# Tuning a nanobody against a HepT-like protein

The target is a HepT-like domain-containing protein from Microcystis, possibly a single domain of it.

Target sequence: MTNLSIQDRINQELNKIFQALQQLEIFLRELSHQSNVMYQNALINSIALNLHGVYTGIERIFEAIAKKIDQRFPTGDKWHRDLLEQMSVDIPRVRKAVITEETRLILDELRRFRQIED

Starting nanobody: EVQLQASGGGLVQAGGSLRLSCAASGRTVSRLNMAWFRQAPGKEREFVTAINWFLGITSYTDSVKGRFTISRDNAKNTVYLEMNSLKPEDTAVYYCATREDRSLNFGLNAGDYDYWGQGTQVTVSS

Structure prediction before any mutation:
């Protein structure tokens, strides 16, 4: 029962992430053909918004895994970074790593981008 | 804090080419929004081109499109301006500048940039 509920939550977030990725593809393609600086700036802002949405969706999935499967959620000022680290390690008798170390580094870079988008 | 050093200026005949360099220290150029401005005698500094750190997207003022190319070399921590098909109207002191990477947008005004290099003179003779 609990696993079915978490799977539904993960699928909902994955659908939102997919929609944001589709928007990113459209805006990146349009940006590659645009030479007007004001339109370039508008497209860049739209790309940044959708990237923020992708990271937020991924983080919500990791929060669900931490709370419902690991039954352990990082606390403190660095919990966003600690959550990524938690997803990158095996937890014996519970689950294998959700992401590789390479993926963790990429997501950490995206996390930092989210914090300084303004 | 970041320090910028522009170089590569000189005298060149119309139709010629030149490559300017902007070496950065204190920060990596892959994390900087970098721009080139120029100032002709008796005129204000005007935007020439920029490259943003986030996507490496470039923008150019209309008068240089197709003739100038901005690029960066992360290994040398340097931004370049390749100038082709130079015209006497391109004669100016060229400056490189950077802004804090909090904004992803291109700034078109000199006031949008926080750190400036010393200028390098480009003179195009007819």

The site is mostly helical, mixing hydrophobic target residues (Val37, Ile44, Ile47, Leu51, Phe113) with polar ones (Gln40, Asn41). The nanobody meets it mainly through its CDR2 and CDR3 loops.

All structures and binding effects here are computed, and none is measured. Each step makes substitutions in the incumbent, the best nanobody so far, and is compared with it. Numbering runs sequentially along each chain, without an antibody scheme.

## Step 1. What do L55Y and T58K do in CDR2?

Result: The pair comes out behind in the prediction. In the incumbent, Leu55 grazes target Leu28 and Leu31, and the Thr58 backbone hydrogen-bonds to target Gln40. The variant cannot be placed reliably, so the effects of the added ring and charge remain unresolved.

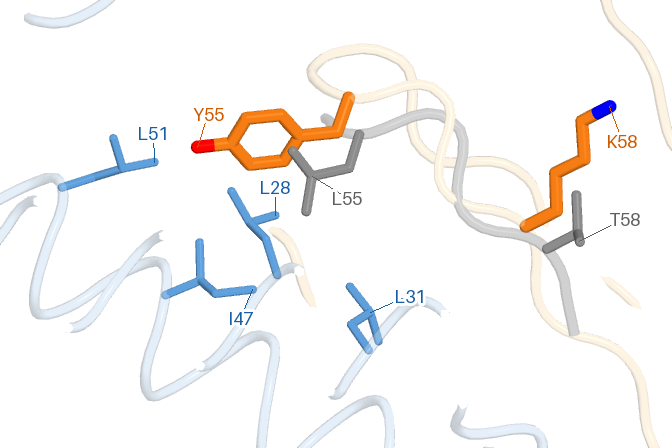
L55Y and T58K near target Leu28, Leu31, Ile47 and Leu51, with old side chains gray, new ones orange and target residues blue. Each close-up shows one of several predicted models, with close polar atoms joined by dashes; the text goes by what most predictions agree on, which may be fewer bonds.

## Step 2. How do N52R in CDR2 and L108Y in CDR3 fare?

Result: Predicted binding is greatly reduced. The binder's Asn52 lies at the edge of target Ile44, and its Leu108 rests on target Val37. Both replacements are bulkier and may crowd the interface, but no dependable pose emerges and neither can be singled out.

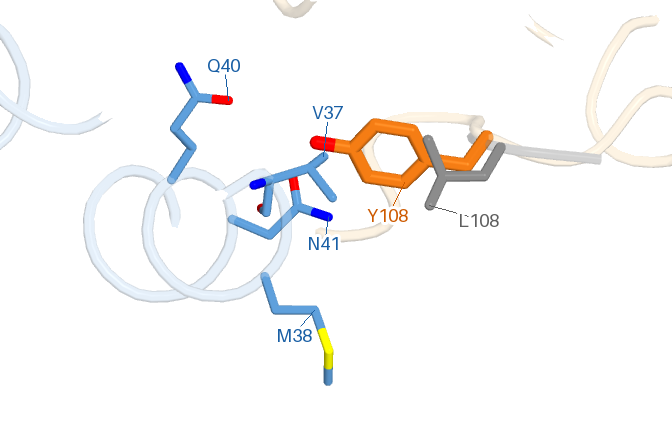
L108Y, overlaid on the earlier design's pose, near target Val37, Met38, Gln40 and Asn41.

## Step 3. What follows from F106D in CDR3?

Result: The variant falls far behind in the prediction, and its placement is uncertain. The binder's Phe106 covers target Val37, Gln40 and Ile44, while its backbone hydrogen-bonds to target Asn41. Aspartate probably supplies too little nonpolar surface, and burying its charge would be costly.

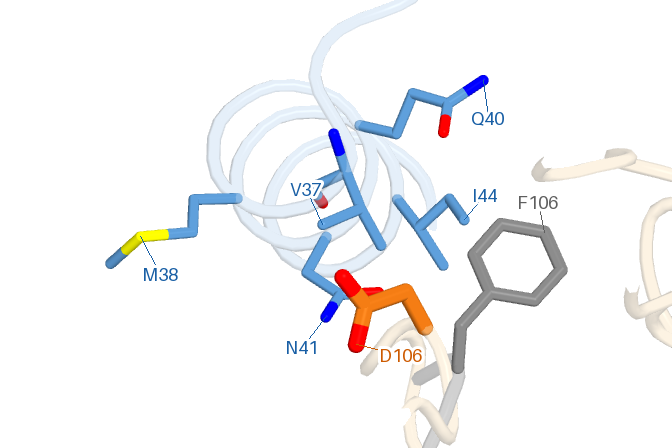
F106D, overlaid on the earlier design's pose, near target Val37, Gln40, Asn41 and Ile44.

## Step 4. What does I57A change in CDR2?

Result: Predicted binding is improved, and I57A is carried forward. The binder's Ile57 packs against target Leu31, which alanine only brushes. Elsewhere, the binder's Leu104 gains contact with target Glu117. A smaller side chain may let the loops settle better, though the contacts do not establish this.

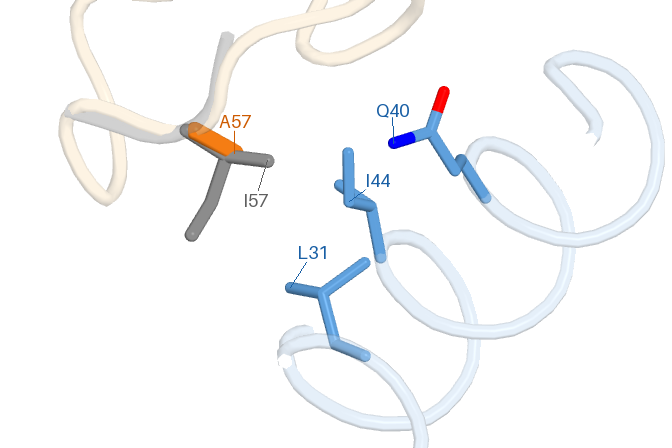
I57A beside target Leu31, Gln40 and Ile44.

## Step 5. How do S59T in CDR2 and F106Y in CDR3 fare?

Result: Together they come out behind in the prediction. The incumbent's Ser59 hydrogen-bonds to target Gln40, and its Phe106 lies against that same residue. The substitutions add only a methyl and a hydroxyl, yet the pose becomes uncertain. This step cannot separate their effects.

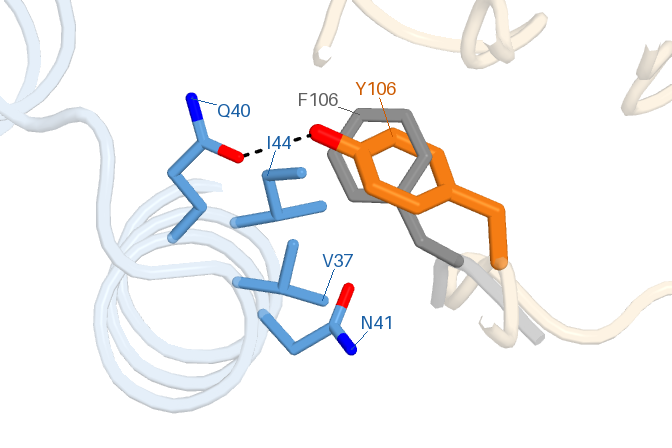
F106Y near target Val37, Gln40, Asn41 and Ile44.

## Step 6. What does R102T do in CDR3?

Result: Predicted binding is essentially unchanged, so the incumbent stays. The binder's Arg102 leans on target Ile116, whereas threonine makes no lasting contact. The binder's Lys65 and Leu104 also stop packing against target Ser35 and Glu117, respectively. These contacts appear to contribute little.

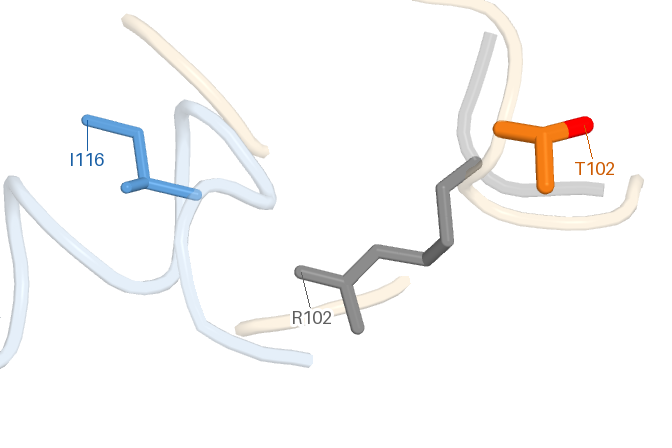
R102T beside target Ile116.

## Step 7. What follows from L55G in CDR2?

Result: Glycine comes out behind in the prediction. The incumbent's Leu55 now nestles against target Leu28 and Ile47. Removing its side chain gives up that packing, and the binder's Leu104 loses target Glu117. The likely costs are an uncovered hydrophobic patch and a floppier loop.

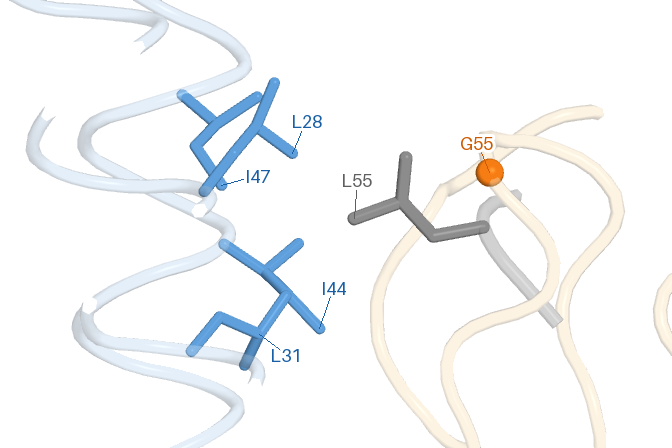
L55G near target Leu28, Leu31, Ile44 and Ile47.

## Step 8. How do L104I and L108V fare in CDR3?

Result: The pair comes out ahead in the prediction and joins I57A in the incumbent. The binder's Leu104 touches target Ile44, Phe113 and Glu117, while isoleucine keeps only Ile44. Valine, like the leucine it replaces, rests on target Val37. The binder's Asn105 gains a hydrogen bond to the backbone of target Asn41. The β-branched side chains may seat the loop better, but neither can be credited alone.

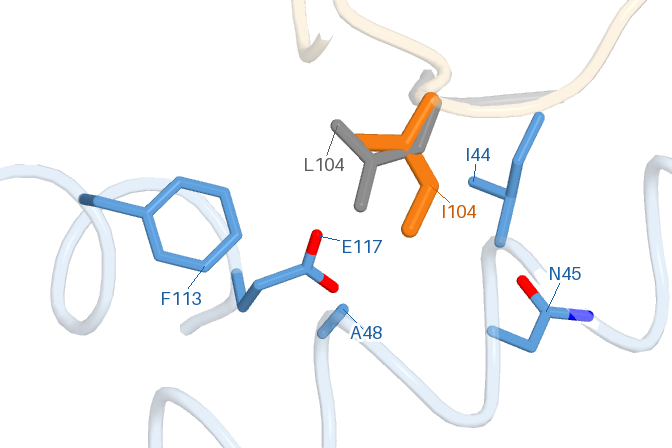
L104I near target Ile44, Asn45, Ala48, Phe113 and Glu117.

## Step 9. What does F106Y do by itself?

Result: Predicted binding is reduced. Tyrosine keeps the backbone bond to target Asn41 and adds a hydrogen bond to Gln40, but no longer packs against Asn41 or Ile44. Despite some new contacts elsewhere, the binder's Ser59 loses its bond to target Gln40, and its Trp53 leaves target Phe113. The hydroxyl seems to disturb more than it adds.

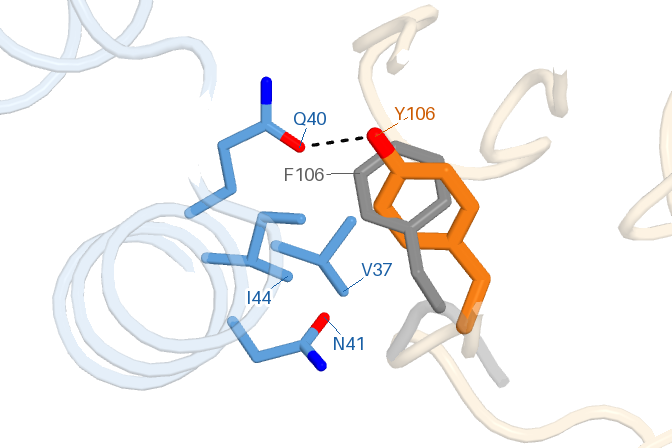
F106Y among target Val37, Gln40, Asn41 and Ile44.

## Step 10. What does S59T do by itself?

Result: The prediction is about level, and serine stays. Threonine preserves the hydrogen bond to target Gln40 and adds packing on Val37, while the binder's Lys65 loses its bond to target Ser35. With step 9, this suggests that F106Y accounts for the setback in step 5.

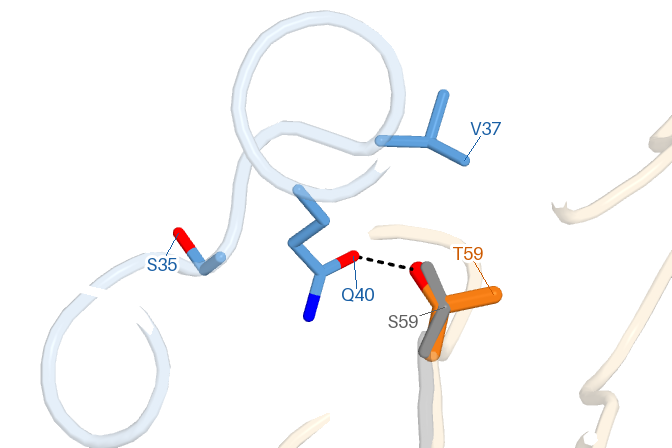
S59T near target Ser35, Val37 and Gln40.

## Step 11. What follows from W53I in CDR2?

Result: Isoleucine comes out behind in the prediction. The binder's Trp53 lies against target Phe113 and Ile116, and its replacement holds neither, although the binder's Asn105 gains a bond to target Asn41. Both side chains are hydrophobic, so tryptophan's reach and flat ring probably matter.

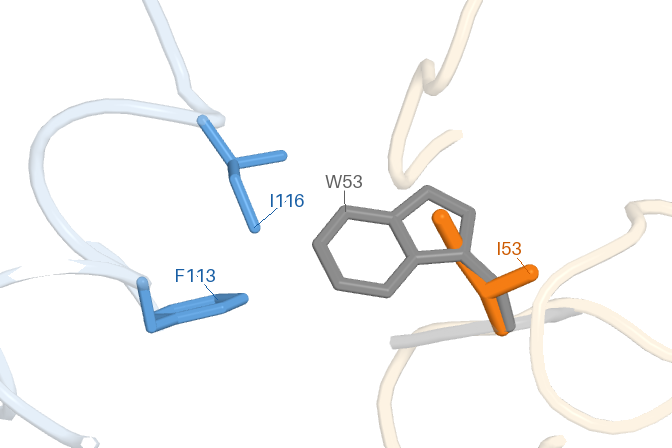
W53I beside target Phe113 and Ile116.

## Step 12. How do L55F in CDR2 and I104V in CDR3 fare?

Result: Predicted binding is reduced. Phenylalanine extends leucine's contact with target Ile47 to Leu28, Leu31 and Ile44, and valine retains isoleucine's contact with Ile44. However, the binder's Asn105 loses hydrogen bonds to target Asn45 and the Asn41 backbone. That loss may outweigh the wider packing, and either substitution could cause it.

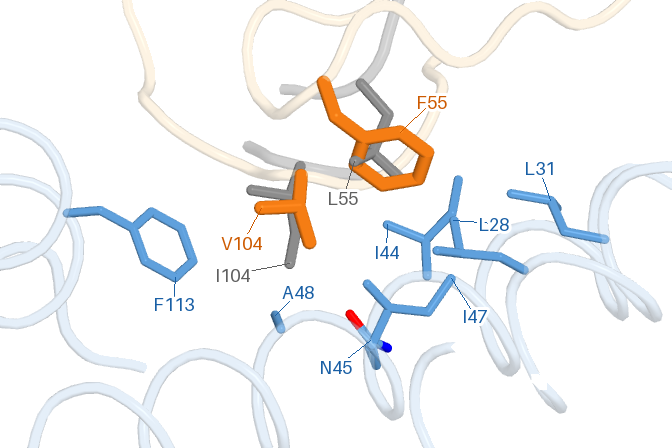
L55F and I104V near target Leu28, Leu31, Ile44, Ile47 and Phe113.

## Step 13. What do F54I and T58Q do in CDR2?

Result: The pair lands far behind in the prediction. The binder's Phe54 spans target Ile44, Ile47, Ala48, Leu51 and Phe113, while isoleucine reaches only Phe113. Glutamine keeps threonine's backbone bond to target Gln40, but the binder's Asn105 loses the same bonds as in step 12. The vacated hydrophobic patch is the likelier cause, although F54I is not tested alone.

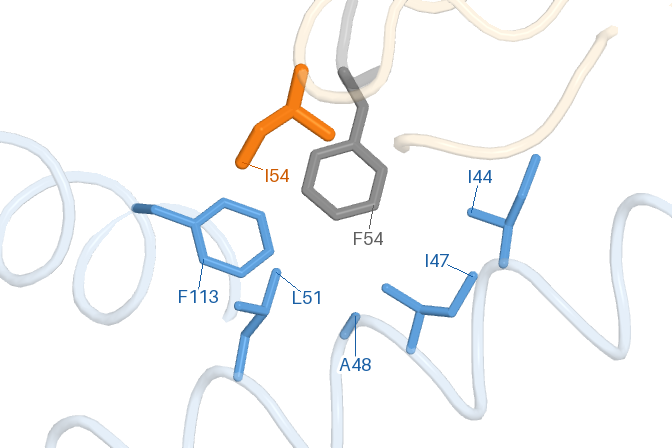
F54I near target Ile44, Ile47, Ala48, Leu51 and Phe113.

## Step 14. What follows from L55K in CDR2?

Result: Predicted binding is sharply reduced, with no trustworthy pose. The incumbent's Leu55 sits against target Ile47. Lysine would bring a charge to these hydrophobic surroundings, where it probably finds nothing to replace the water it sheds.

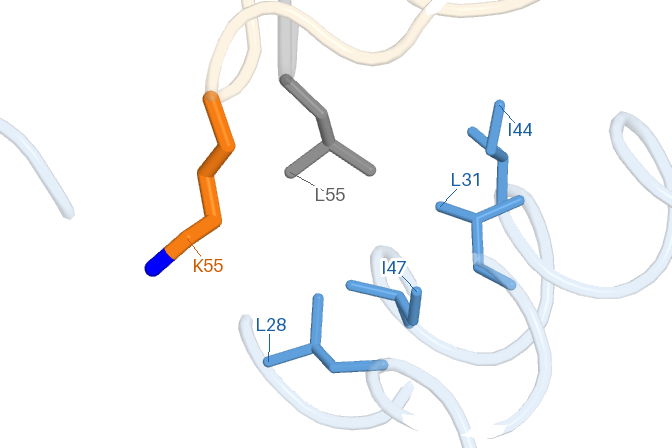
L55K near target Leu28, Leu31, Ile44 and Ile47.

## Step 15. What does S59Y change in CDR2?

Result: Predicted binding is about unchanged, and the incumbent stays. Tyrosine trades serine's hydrogen bond with target Gln40 for one with the Val37 backbone, and packs along Gln34, Asn36, Val37 and Gln40. The binder's Tyr60 and Lys65 gain bonds to target Gln34, while its Thr58 lets go of target Gln40 and Lys65 leaves target Ser35. Gains and losses apparently cancel.

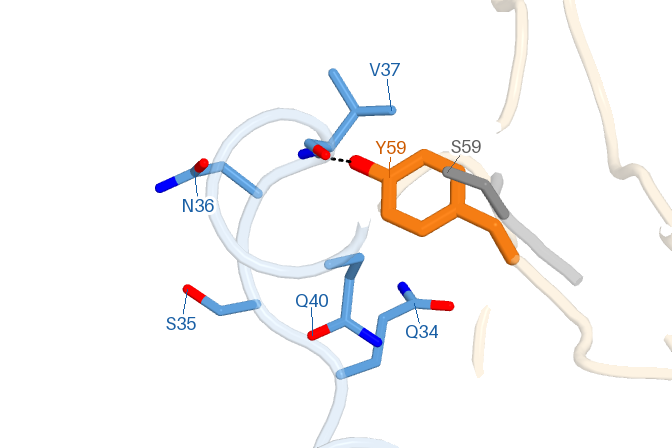
S59Y beside target Gln34, Ser35, Asn36, Val37 and Gln40.

## Step 16. What does N52L do in CDR2?

Result: Leucine comes out ahead in the prediction, and N52L enters the incumbent. Like asparagine, it only skims target Ile44. The binder's Leu55 gains packing on target Leu28, while its Arg102 leaves target Ile116. Direct contact does not explain the gain, but a nonpolar side chain may support the loop better here.

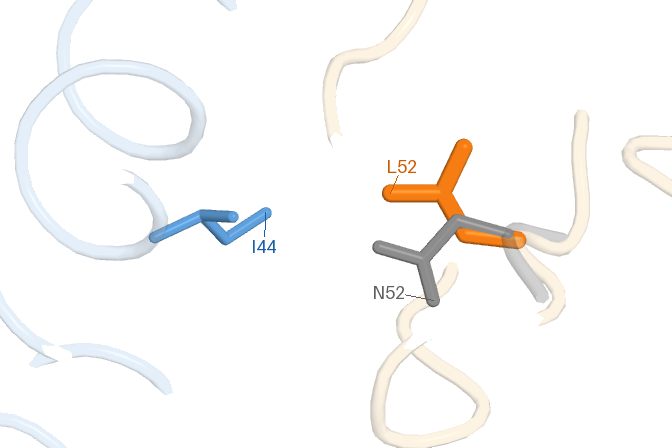
N52L beside target Ile44.

## Step 17. How do F54I and L55Y fare in CDR2?

Result: Predicted binding is greatly reduced. Isoleucine gives up phenylalanine's hold on target Ile44, Ile47, Ala48 and Leu51, touching only Phe113. Tyrosine merely grazes target Ile47 and Leu51, whereas leucine packs against Leu28 and Ile47. Both substitutions loosen hydrophobic packing, so both may contribute.

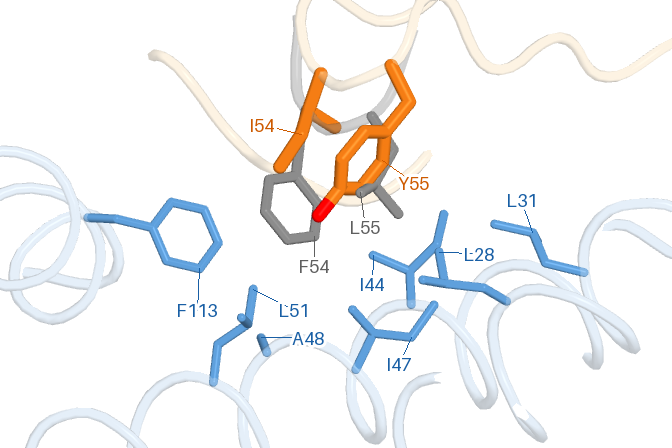
F54I and L55Y near target Leu28, Ile44, Ile47, Ala48, Leu51 and Phe113.

## The resulting design

The best design comes from step 16 and carries N52L, I57A, L104I and L108V. It comes out far ahead of the start in the prediction, with a confidently modelled interface.

Final sequence: EVQLQASGGGLVQAGGSLRLSCAASGRTVSRLNMAWFRQAPGKEREFVTAILWFLGATSYTDSVKGRFTISRDNAKNTVYLEMNSLKPEDTAVYYCATREDRSINFGVNAGDYDYWGQGTQVTVSS

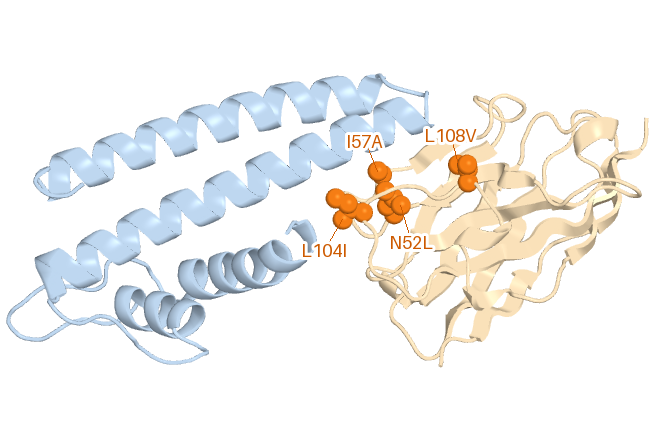
The final complex, with the target pale blue, the nanobody pale orange and side chains that differ from the start as orange spheres.

## What this target wants from a binder

The predictions favor a closely fitted hydrophobic core. In the binder's CDR2, that means tryptophan at 53 against target Phe113, phenylalanine at 54 over target Ile44, Ile47, Ala48 and Leu51, and leucine at 55 against target Leu28 and Ile47. Leucine at 52 and a small alanine at 57 help despite little direct contact.

In CDR3, they favor phenylalanine at 106 across target Val37, Gln40, Asn41 and Ile44, flanked by the compact pair Ile104 and Val108. The binder's Asn105 adds hydrogen bonds to target Asn41 and Asn45, while its Ser59 and Thr58 backbone engage target Gln40. Binder position 59 also tolerates threonine or tyrosine, and 102 tolerates threonine.

The predictions argue against lysine or glycine at binder position 55, aspartate or tyrosine at 106, and isoleucine at 53. Isoleucine at 54 and aromatic rings at 55 also look unfavorable, though they are tested only in pairs. Wider contact alone does not ensure better predicted binding.